The target is the Stress-response A/B barrel domain-containing protein from Papaveroideae.

Target sequence: MENSAPKEFKPETTEVKHVLVVKFKPETTEERIEELIKEFVKLTDVFKSIKNFIWGKDESIANMTGGNTHVFQLTFDTMEDVNAYIAHPAHMGFAKQLLEATDSIILMDYKPVTVTIPHA

Starting minibinder sequence: GIDLDDIRITPLEPPLEFRDGNGEVREVLFATVEYRDEDGDWTEPVEGLARVLPDGDVVLYFLDDDGRPVIRRMTREELERKIEEALR

This is the structural model for those sequences.
């Protein structure tokens, strides 16, 4: 068994995770939500700065989401890339449609810290 | 940074609203932006996004001619003045 050093809480990369946690309006249909997700994913065709895109629907049973149902996480290399994305007309077009369909959005930009879990 | 005196902001529509993580109503404004370039000439209009911060200040986002993000913080009063100037 390899003896691991103390856990270090430093970023392994400079990358940034751009995260949205979303509550859709009651009148926003499931079909509209699916359409919006497809449009969001299509931004990866426009922005090569988006290095990774994942999303998911809440699976929790504790009712602690505040009504938020969806999470989106985009990976960029830098905050400058995030800002260029925000300022781009293609993002603004999508953002308008998303805002029209949502009650609330929690937005977070963070640099990941990976904890190495020592096991063989 | 581009001086605020070198920026024109023309709203495209009334602000959209949403609630943030604290449940506070936030505003987003979609607008066109013109700015005065290095030669002193006003650019063609580009799309811009203005976000209202919790403290009431506003952050304007748009791309310059080189495709670089311009991020310009201003007070709400300054934004309102720029909008009024554009509507004259």
């Amino acid at each position: 068994m390899e003896n691991s050093a103390p856990k270090e809480f430093k970023p392994e990369t400079t990358e940034v995770k751009h995260v949205l946690v979303v509550k859709f309006k009651p009148e926003t249909t499931e079909e509209r939500i699916e359409e919006l997700i497809k449009e969001f994913v299509k931004l990866t065709d426009v922005f090569k700065s988006i290095k990774n895109f994942i999303w998911g629907k809440d699976e929790s049973i504790a009712n602690m989401t505040g009504g938020n149902t969806h999470v989106f996480q985009l990976t960029f290399d830098t905050m400058e890339d995030v800002n260029a994305y925000i300022a781009h007309p293609a993002h603004m077009g999508f953002a308008k449609q998303l805002l029209e369909a949502t009650d609330s959005i929690i937005l977070m930009d963070y640099k990941p810290v990976t904890v190495t879990i020592p096991h063989a | 940074g581009i001086d605020l005196d070198d920026i024109r902001i023309t709203p495209l529509e009334p602000p959209l609203e949403f609630r943030d993580g604290n449940g506070e109503v936030r505003e987003v404004l979609f607008a066109t932006v013109e700015y005065r370039d290095e030669d002193g000439d006003w650019t063609e209009p580009v799309e811009g996004l203005a976000r209202v911060l919790p403290d009431g200040d506003v952050v304007l986002y748009f791309l310059d001619d080189d495709g670089r993000p311009v991020i310009r913080r201003m007070t709400r009063e300054e934004l309102e003045r720029k909008i009024e100037e554009a509507l004259r």

All structures and binding changes described here are computational predictions, not measurements.

## Candidate 1

The binder replacements Glu17Thr, Gly48Ala and Glu77Ala are together predicted to boost binding. Thr17, on strand 2, gains a faint contact with target Leu99, Ala48 grazes target Met92 as the glycine did, and helix position 77 makes no lasting contact. These small differences do not explain the gain. This candidate becomes the template, the design on which further replacements are made.

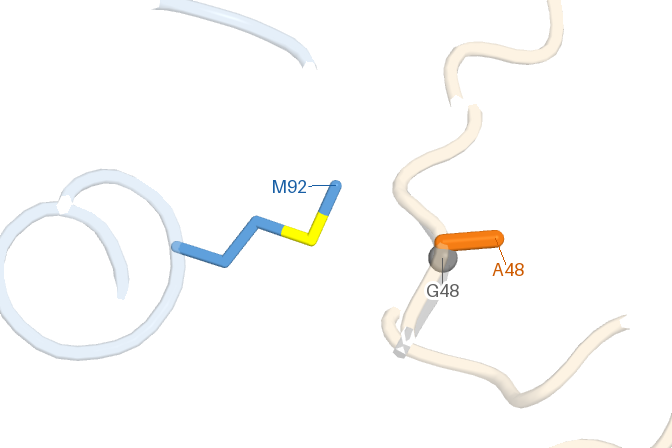
Gly48Ala beside target Met92, with the old side chain in gray, the new one in orange and target residues in blue. The close-ups each come from a single predicted structure, whose polar contacts are dashed; some don't hold up in repeat predictions, and the text doesn't count them.

## Candidate 2

Glu47Asp with Glu80Arg ranks about level with the template, which is kept. The shorter acid on strand 4 still rests against target Pro89, while the binder's position 80, on its helix, stays out of the interface.

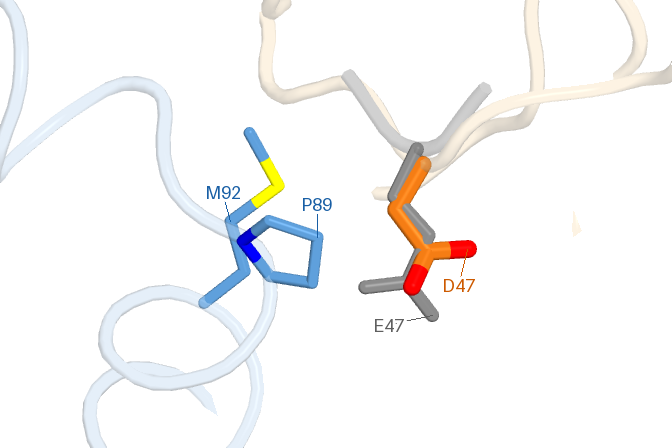
Glu47Asp near target Pro89 and Met92.

## Candidate 3

With Glu47Met and Pro69Tyr, predicted binding is essentially unchanged. Met47 reaches target Met92 as well as Pro89, and Tyr69, on strand 6, adds target Glu80 to the proline's contacts with Asn83 and Ala84. Touching more of the target brings no evident benefit here, and neither replacement is retained.

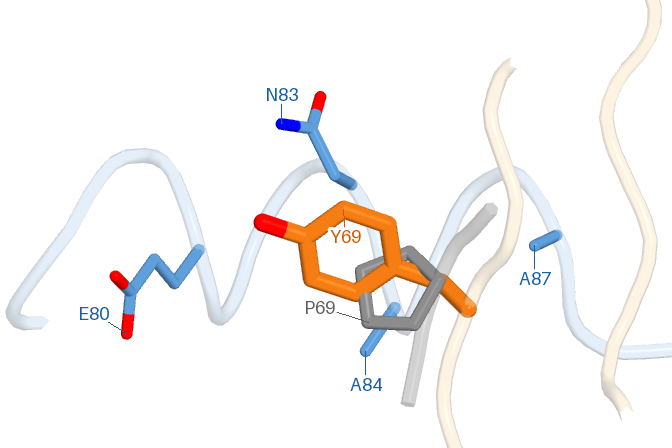
Pro69Tyr with target Glu80, Asn83, Ala84 and Ala87.

## Candidate 4

Leu49Met, Ile71Val and Glu80Arg leave the ranking about where it was. Met49, on strand 4, keeps the leucine's contact with target Met92, and the smaller Val71, on strand 6, still meets target Asn83. Both positions seem to accept a modest change of nonpolar side chain. The template stays.

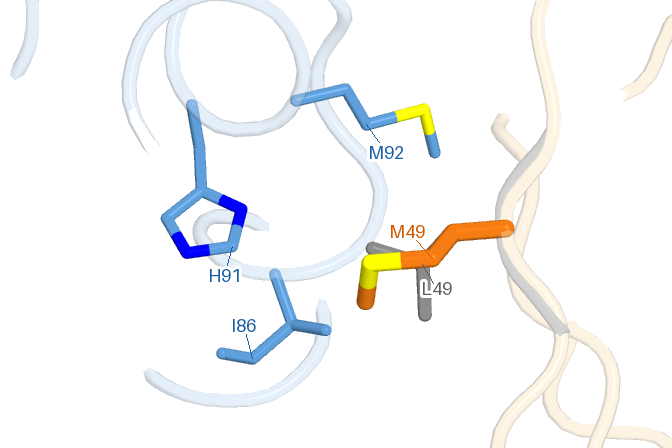
Leu49Met among target Ile86, His91 and Met92.

## Candidate 5

The pair Val28Ile and Tyr61Val is predicted to bind far more weakly and is dropped. Ile28 preserves the contact with target Leu99. On strand 5, however, Tyr61 lay against target Ile86 and Ala87, and valine reaches only Ala87. Binder Phe18, Phe30 and Arg51 also lose target Ile105, Ala95 and Ile86, respectively. Removing the large ring may unsettle the wider interface, although Ile28 could contribute.

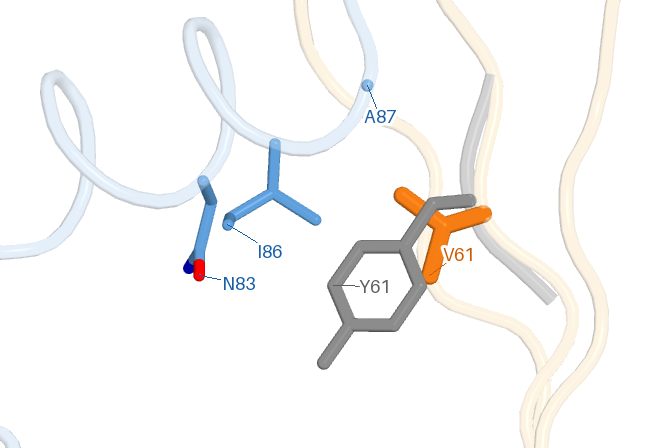
Tyr61Val facing target Asn83, Ile86 and Ala87.

## Candidate 6

Combining Glu13Ala, Leu49Ile and Pro69Val makes little difference to predicted binding, so the template stands. Ile49 and Val69 keep their predecessors' partners. In a binder loop, Ala13 gives up the salt bridge to target Lys96 but also removes a negative charge near target Glu100, and these effects may offset each other.

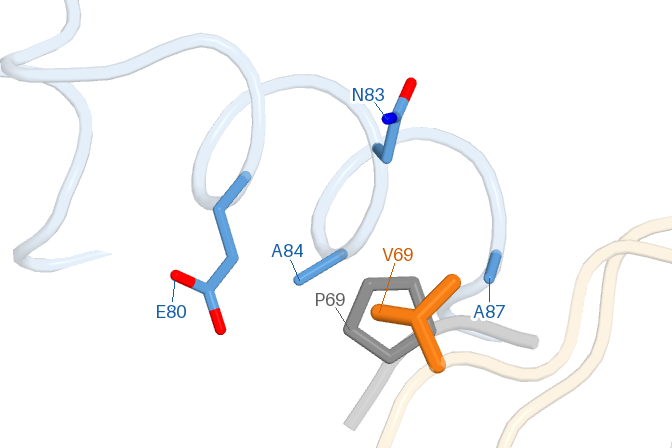
Pro69Val near target Glu80, Asn83, Ala84 and Ala87.

## Candidate 7

A candidate carrying Asp39Arg, Leu49Met and Lys82Met ranks much like the template and is not adopted. Binder positions 39 and 82 form no persistent target contact, and Met49 again sits against target Met92. Binder Arg51 loses target Ile86 at no apparent cost, suggesting that this contact is dispensable.

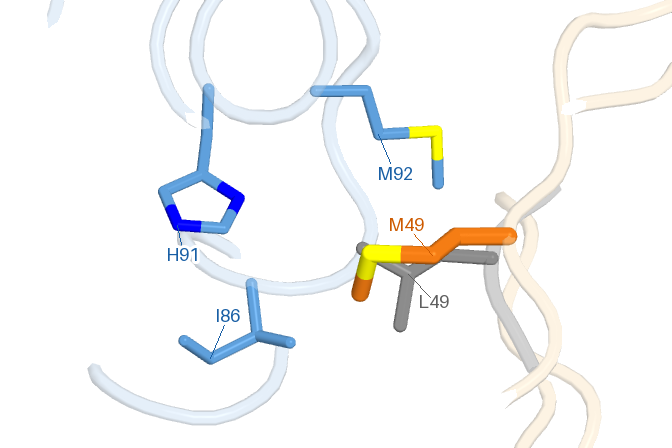
Leu49Met beside target Ile86, His91 and Met92.

## Candidate 8

Arg19His, Glu47Gln and Tyr61Leu are predicted to diminish binding and are discarded. His19 keeps strand 2's backbone hydrogen bonds with target Asp103 and Ile105 and bonds additionally to the Asp103 backbone. Gln47 still meets target Pro89. Leu61, though, only brushes target Ile86, Ala87 and Met92, while binder Phe18 and Arg51 lose target Ile105 and Ile86. As in candidate 5, an aliphatic side chain seems a poor substitute for the tyrosine ring.

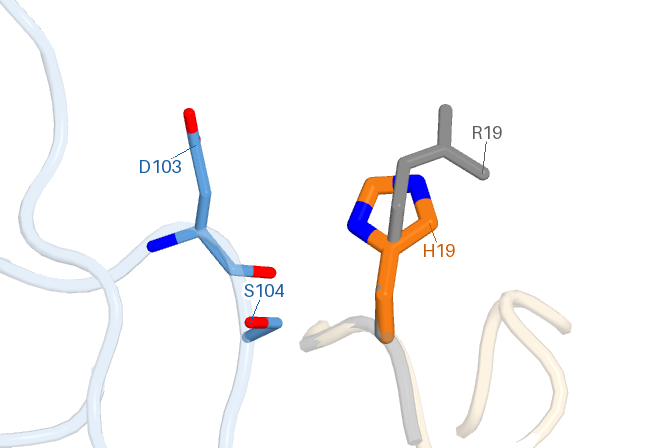
Arg19His alongside target Asp103 and Ser104.

## Candidate 9

After Glu13Asp, Phe62Ile and Leu63Phe, predicted binding is much weaker, and the template is retained. Asp13 keeps the salt bridge to target Lys96 without nestling against it, and Ile62 loses a glancing contact with target Ala87. Phe63 touches target Ala84 and Ala87, where leucine touched Ala87 and His88. Reshaping these strand 5 neighbors may spoil the fit against the target helix, but their effects cannot be separated.

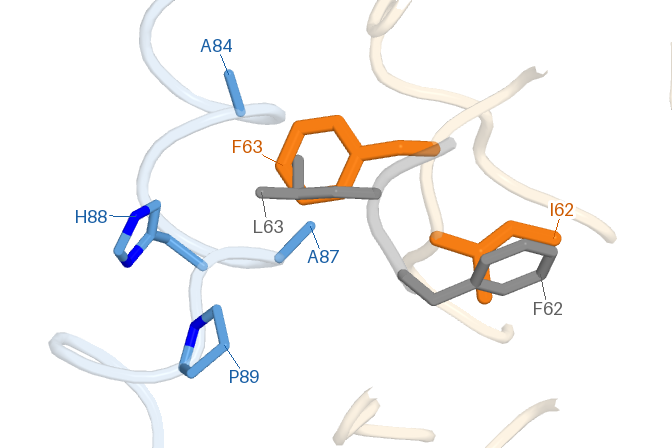
Leu63Phe and Phe62Ile with target Ala84, Ala87, His88 and Pro89.

## Candidate 10

With Glu47Asp and Arg51Val, the binder is predicted to bind more tightly. Asp47 stays on target Pro89, while Val51, also on strand 4, gives up the arginine's contact with target Ile86. Glu47Asp appeared without benefit in candidate 2, which points toward Arg51Val without isolating it. The contacts do not explain the gain, though valine's preference for strands might help. Both replacements join the template.

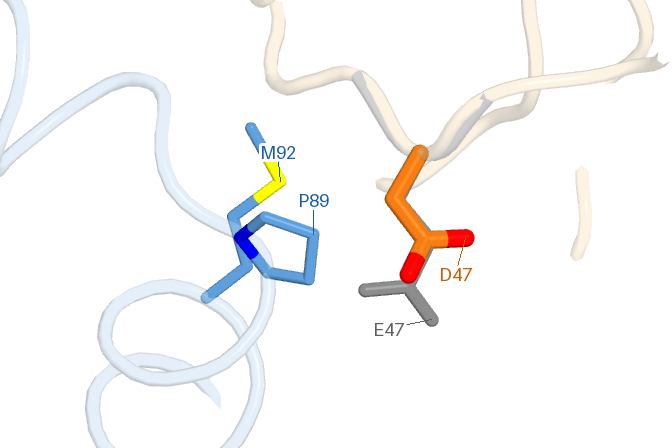
Glu47Asp beside target Pro89 and Met92.

## Candidate 11

Glu13Arg plus Leu16Phe ranks lower than the new template and is set aside. Arg13 trades the close contact and salt bridge with target Lys96 for a salt bridge with target Glu100. Phe16, on strand 2, meets target Lys96, Leu99 and Glu100 just as leucine did. The new charge pairing may be less useful, or the rigid ring may fit less well.

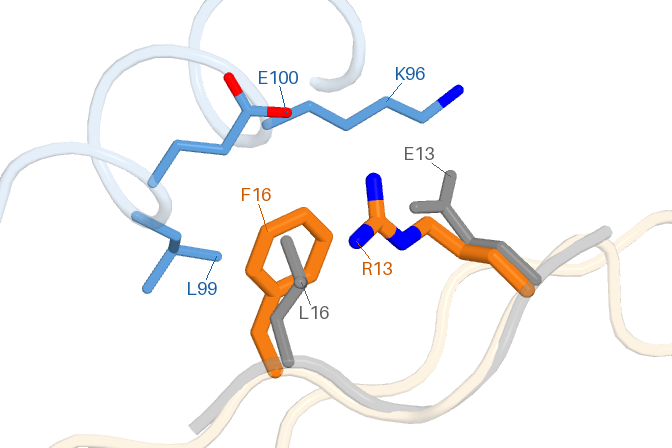
Leu16Phe and Glu13Arg near target Lys96, Leu99 and Glu100.

## Candidate 12

Phe18Tyr and Phe30Tyr each add a hydroxyl, and the result is predicted to bind worse. Tyr18 keeps target Leu99 but loses Ile105. Tyr30, on strand 3, hydrogen-bonds to the backbone of target Met92 and Lys96 but loses Ala95 and Leu99. The new polar bonds apparently fail to repay the lost nonpolar contact, and the template keeps both phenylalanines.

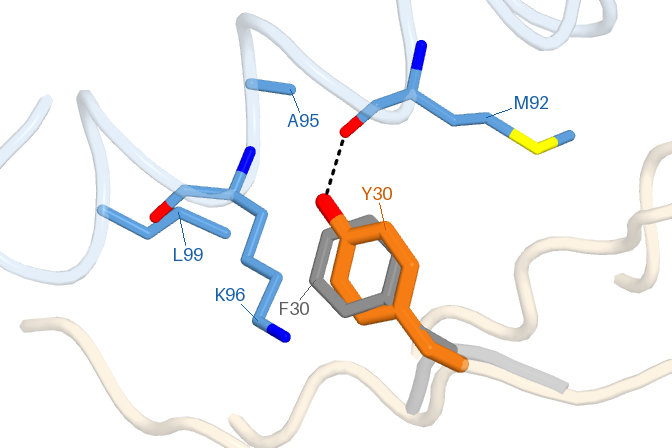
Phe30Tyr among target Met92, Ala95, Lys96 and Leu99.

## Candidate 13

The combination of Phe18Leu, Tyr61Lys and Phe62Gly ranks far lower and goes no further. Leu18 still reaches target Leu99 and Ile105, but Lys61 merely skims target Ile86, Ala87 and Met92, and binder Phe30 loses target Leu99. A flexible, charged chain probably covers this nonpolar patch less well than tyrosine. Gly62 still grazes target Ala87, but glycine may loosen the strand.

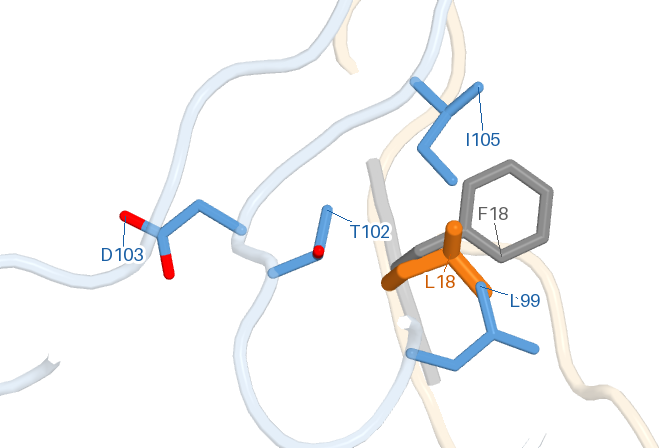
Phe18Leu with target Leu99, Thr102, Asp103 and Ile105.

## Candidate 14

With Phe18His, Leu49Met and Leu63Met, predicted binding is weaker, so the template holds. His18 adds hydrogen bonding to target Thr102 and contact with Asp103 and Ser104. Met49 keeps target Met92, but Met63 loses target Ala84, which Leu63 reaches in the current template. Binder Leu16 also parts from target Lys96 and Leu99, and binder Arg19 from target Ser104. These losses may outweigh the histidine's local gains.

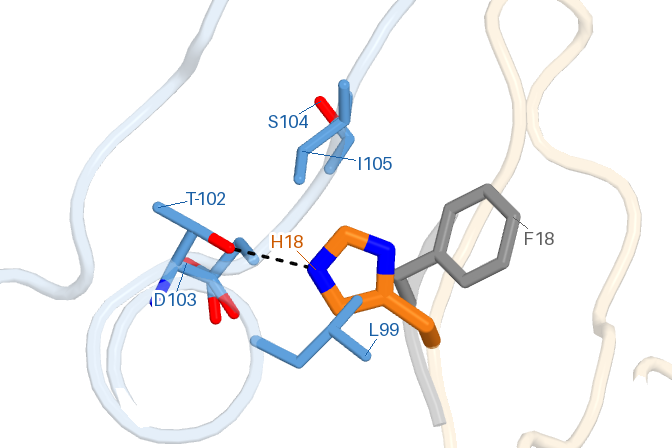
Phe18His near target Leu99, Thr102, Asp103, Ser104 and Ile105.

## Candidate 15

Glu13Asp, Leu49Met and Arg88Gln are predicted to leave binding about the same and are not carried forward. Asp13 retains the salt bridge to target Lys96, Met49 stays on target Met92, and binder position 88 remains outside the interface. This tolerance of Asp13 suggests that candidate 9 suffered mainly from its strand 5 replacements.

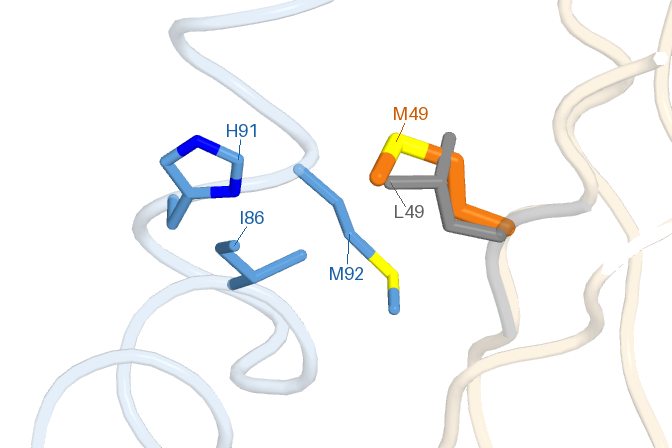
Leu49Met facing target Ile86, His91 and Met92.

## Candidate 16

Phe30Trp together with Ile71Met is predicted to diminish binding, leaving the template unchanged. Met71 still touches target Asn83. Trp30 hydrogen-bonds to the backbone of target Met92 but no longer lies snugly against that residue, and binder Leu16 loses target Leu99. Binder Glu13 is no longer close to the like charge of target Glu100, yet this does not rescue the candidate. The larger ring may displace its neighbors.

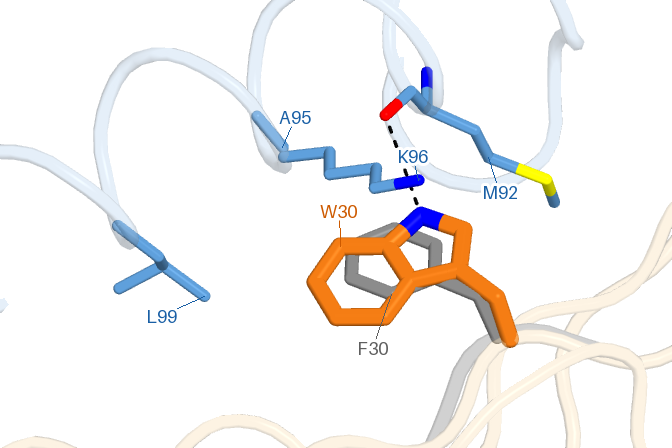
Phe30Trp among target Met92, Ala95, Lys96 and Leu99.

## Candidate 17

A binder with Leu16Arg and Ile71His is predicted to bind more weakly and is passed over. His71 keeps target Asn83. Arg16 gains a salt bridge with target Glu100 and a hydrogen bond to the Lys96 backbone, but loses Leu99. Binder Glu13 also sits less closely against target Lys96 and Glu100. Nonpolar contact at position 16 may be worth more than an added charge pair.

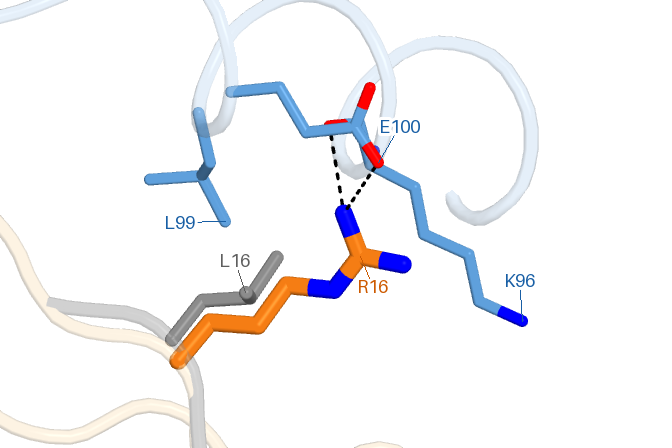
Leu16Arg beside target Lys96, Leu99 and Glu100.

## Candidate 18

The set Glu13Trp, Phe18Leu and Phe30Tyr ranks lower and is not kept. Trp13 loses the salt bridge to target Lys96 and finds no stable partner. Leu18 holds target Ile105 but not Leu99, and Tyr30 again exchanges target Ala95 and Leu99 for hydrogen bonds to the backbone. Uncovering target Leu99 is a plausible cost, shared with several other lower-ranked candidates.

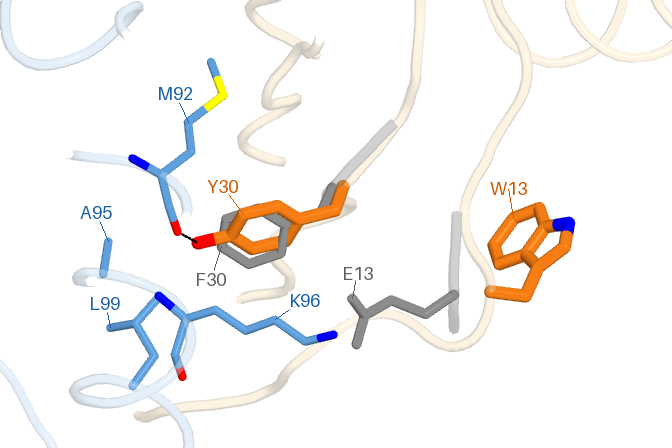
Phe30Tyr and Glu13Trp with target Met92, Ala95, Lys96 and Leu99.

## The final design and what the predictions favor

The best design overall is candidate 10. It carries Glu17Thr, Glu47Asp, Gly48Ala, Arg51Val and Glu77Ala, has a confidently modelled interface, and is predicted to bind better than the starting minibinder.

Final sequence: GIDLDDIRITPLEPPLTFRDGNGEVREVLFATVEYRDEDGDWTEPVDALAVVLPDGDVVLYFLDDDGRPVIRRMTRAELERKIEEALR

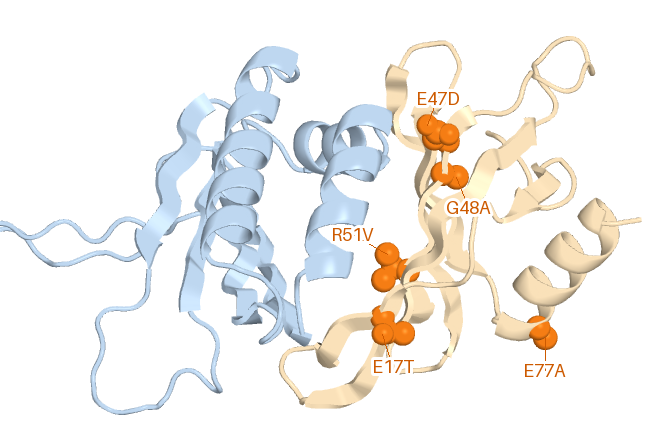
The whole final complex, with the target in pale blue, the binder in pale orange and side chains that differ from the start as orange spheres.

The predictions favor a nonpolar sheet face laid against the target's helical surface, with the backbone of binder Arg19 pairing with target Asp103 and Ile105. Binder Leu16, Phe18 and Phe30 surround target Leu99, with Phe18 extending to target Ile105 and Phe30 to target Met92 and Ala95. Binder Tyr61 covers target Ile86 and Ala87, with binder Leu63 alongside. Because replacements came in groups, these individual preferences are inferences: leucine at 16 and 63, phenylalanine at 18 and 30, and tyrosine at 61.

Binder positions 13, 47, 49, 69 and 71 look more permissive, although only nonpolar residues were tried at 49, and position 51 need not touch the target. The predictions argue most strongly against removing the aromatic rings of strand 5, which happened in every large drop. They also disfavor polar or bulkier side chains at 16, 18 and 30, even when these add hydrogen bonds or a salt bridge.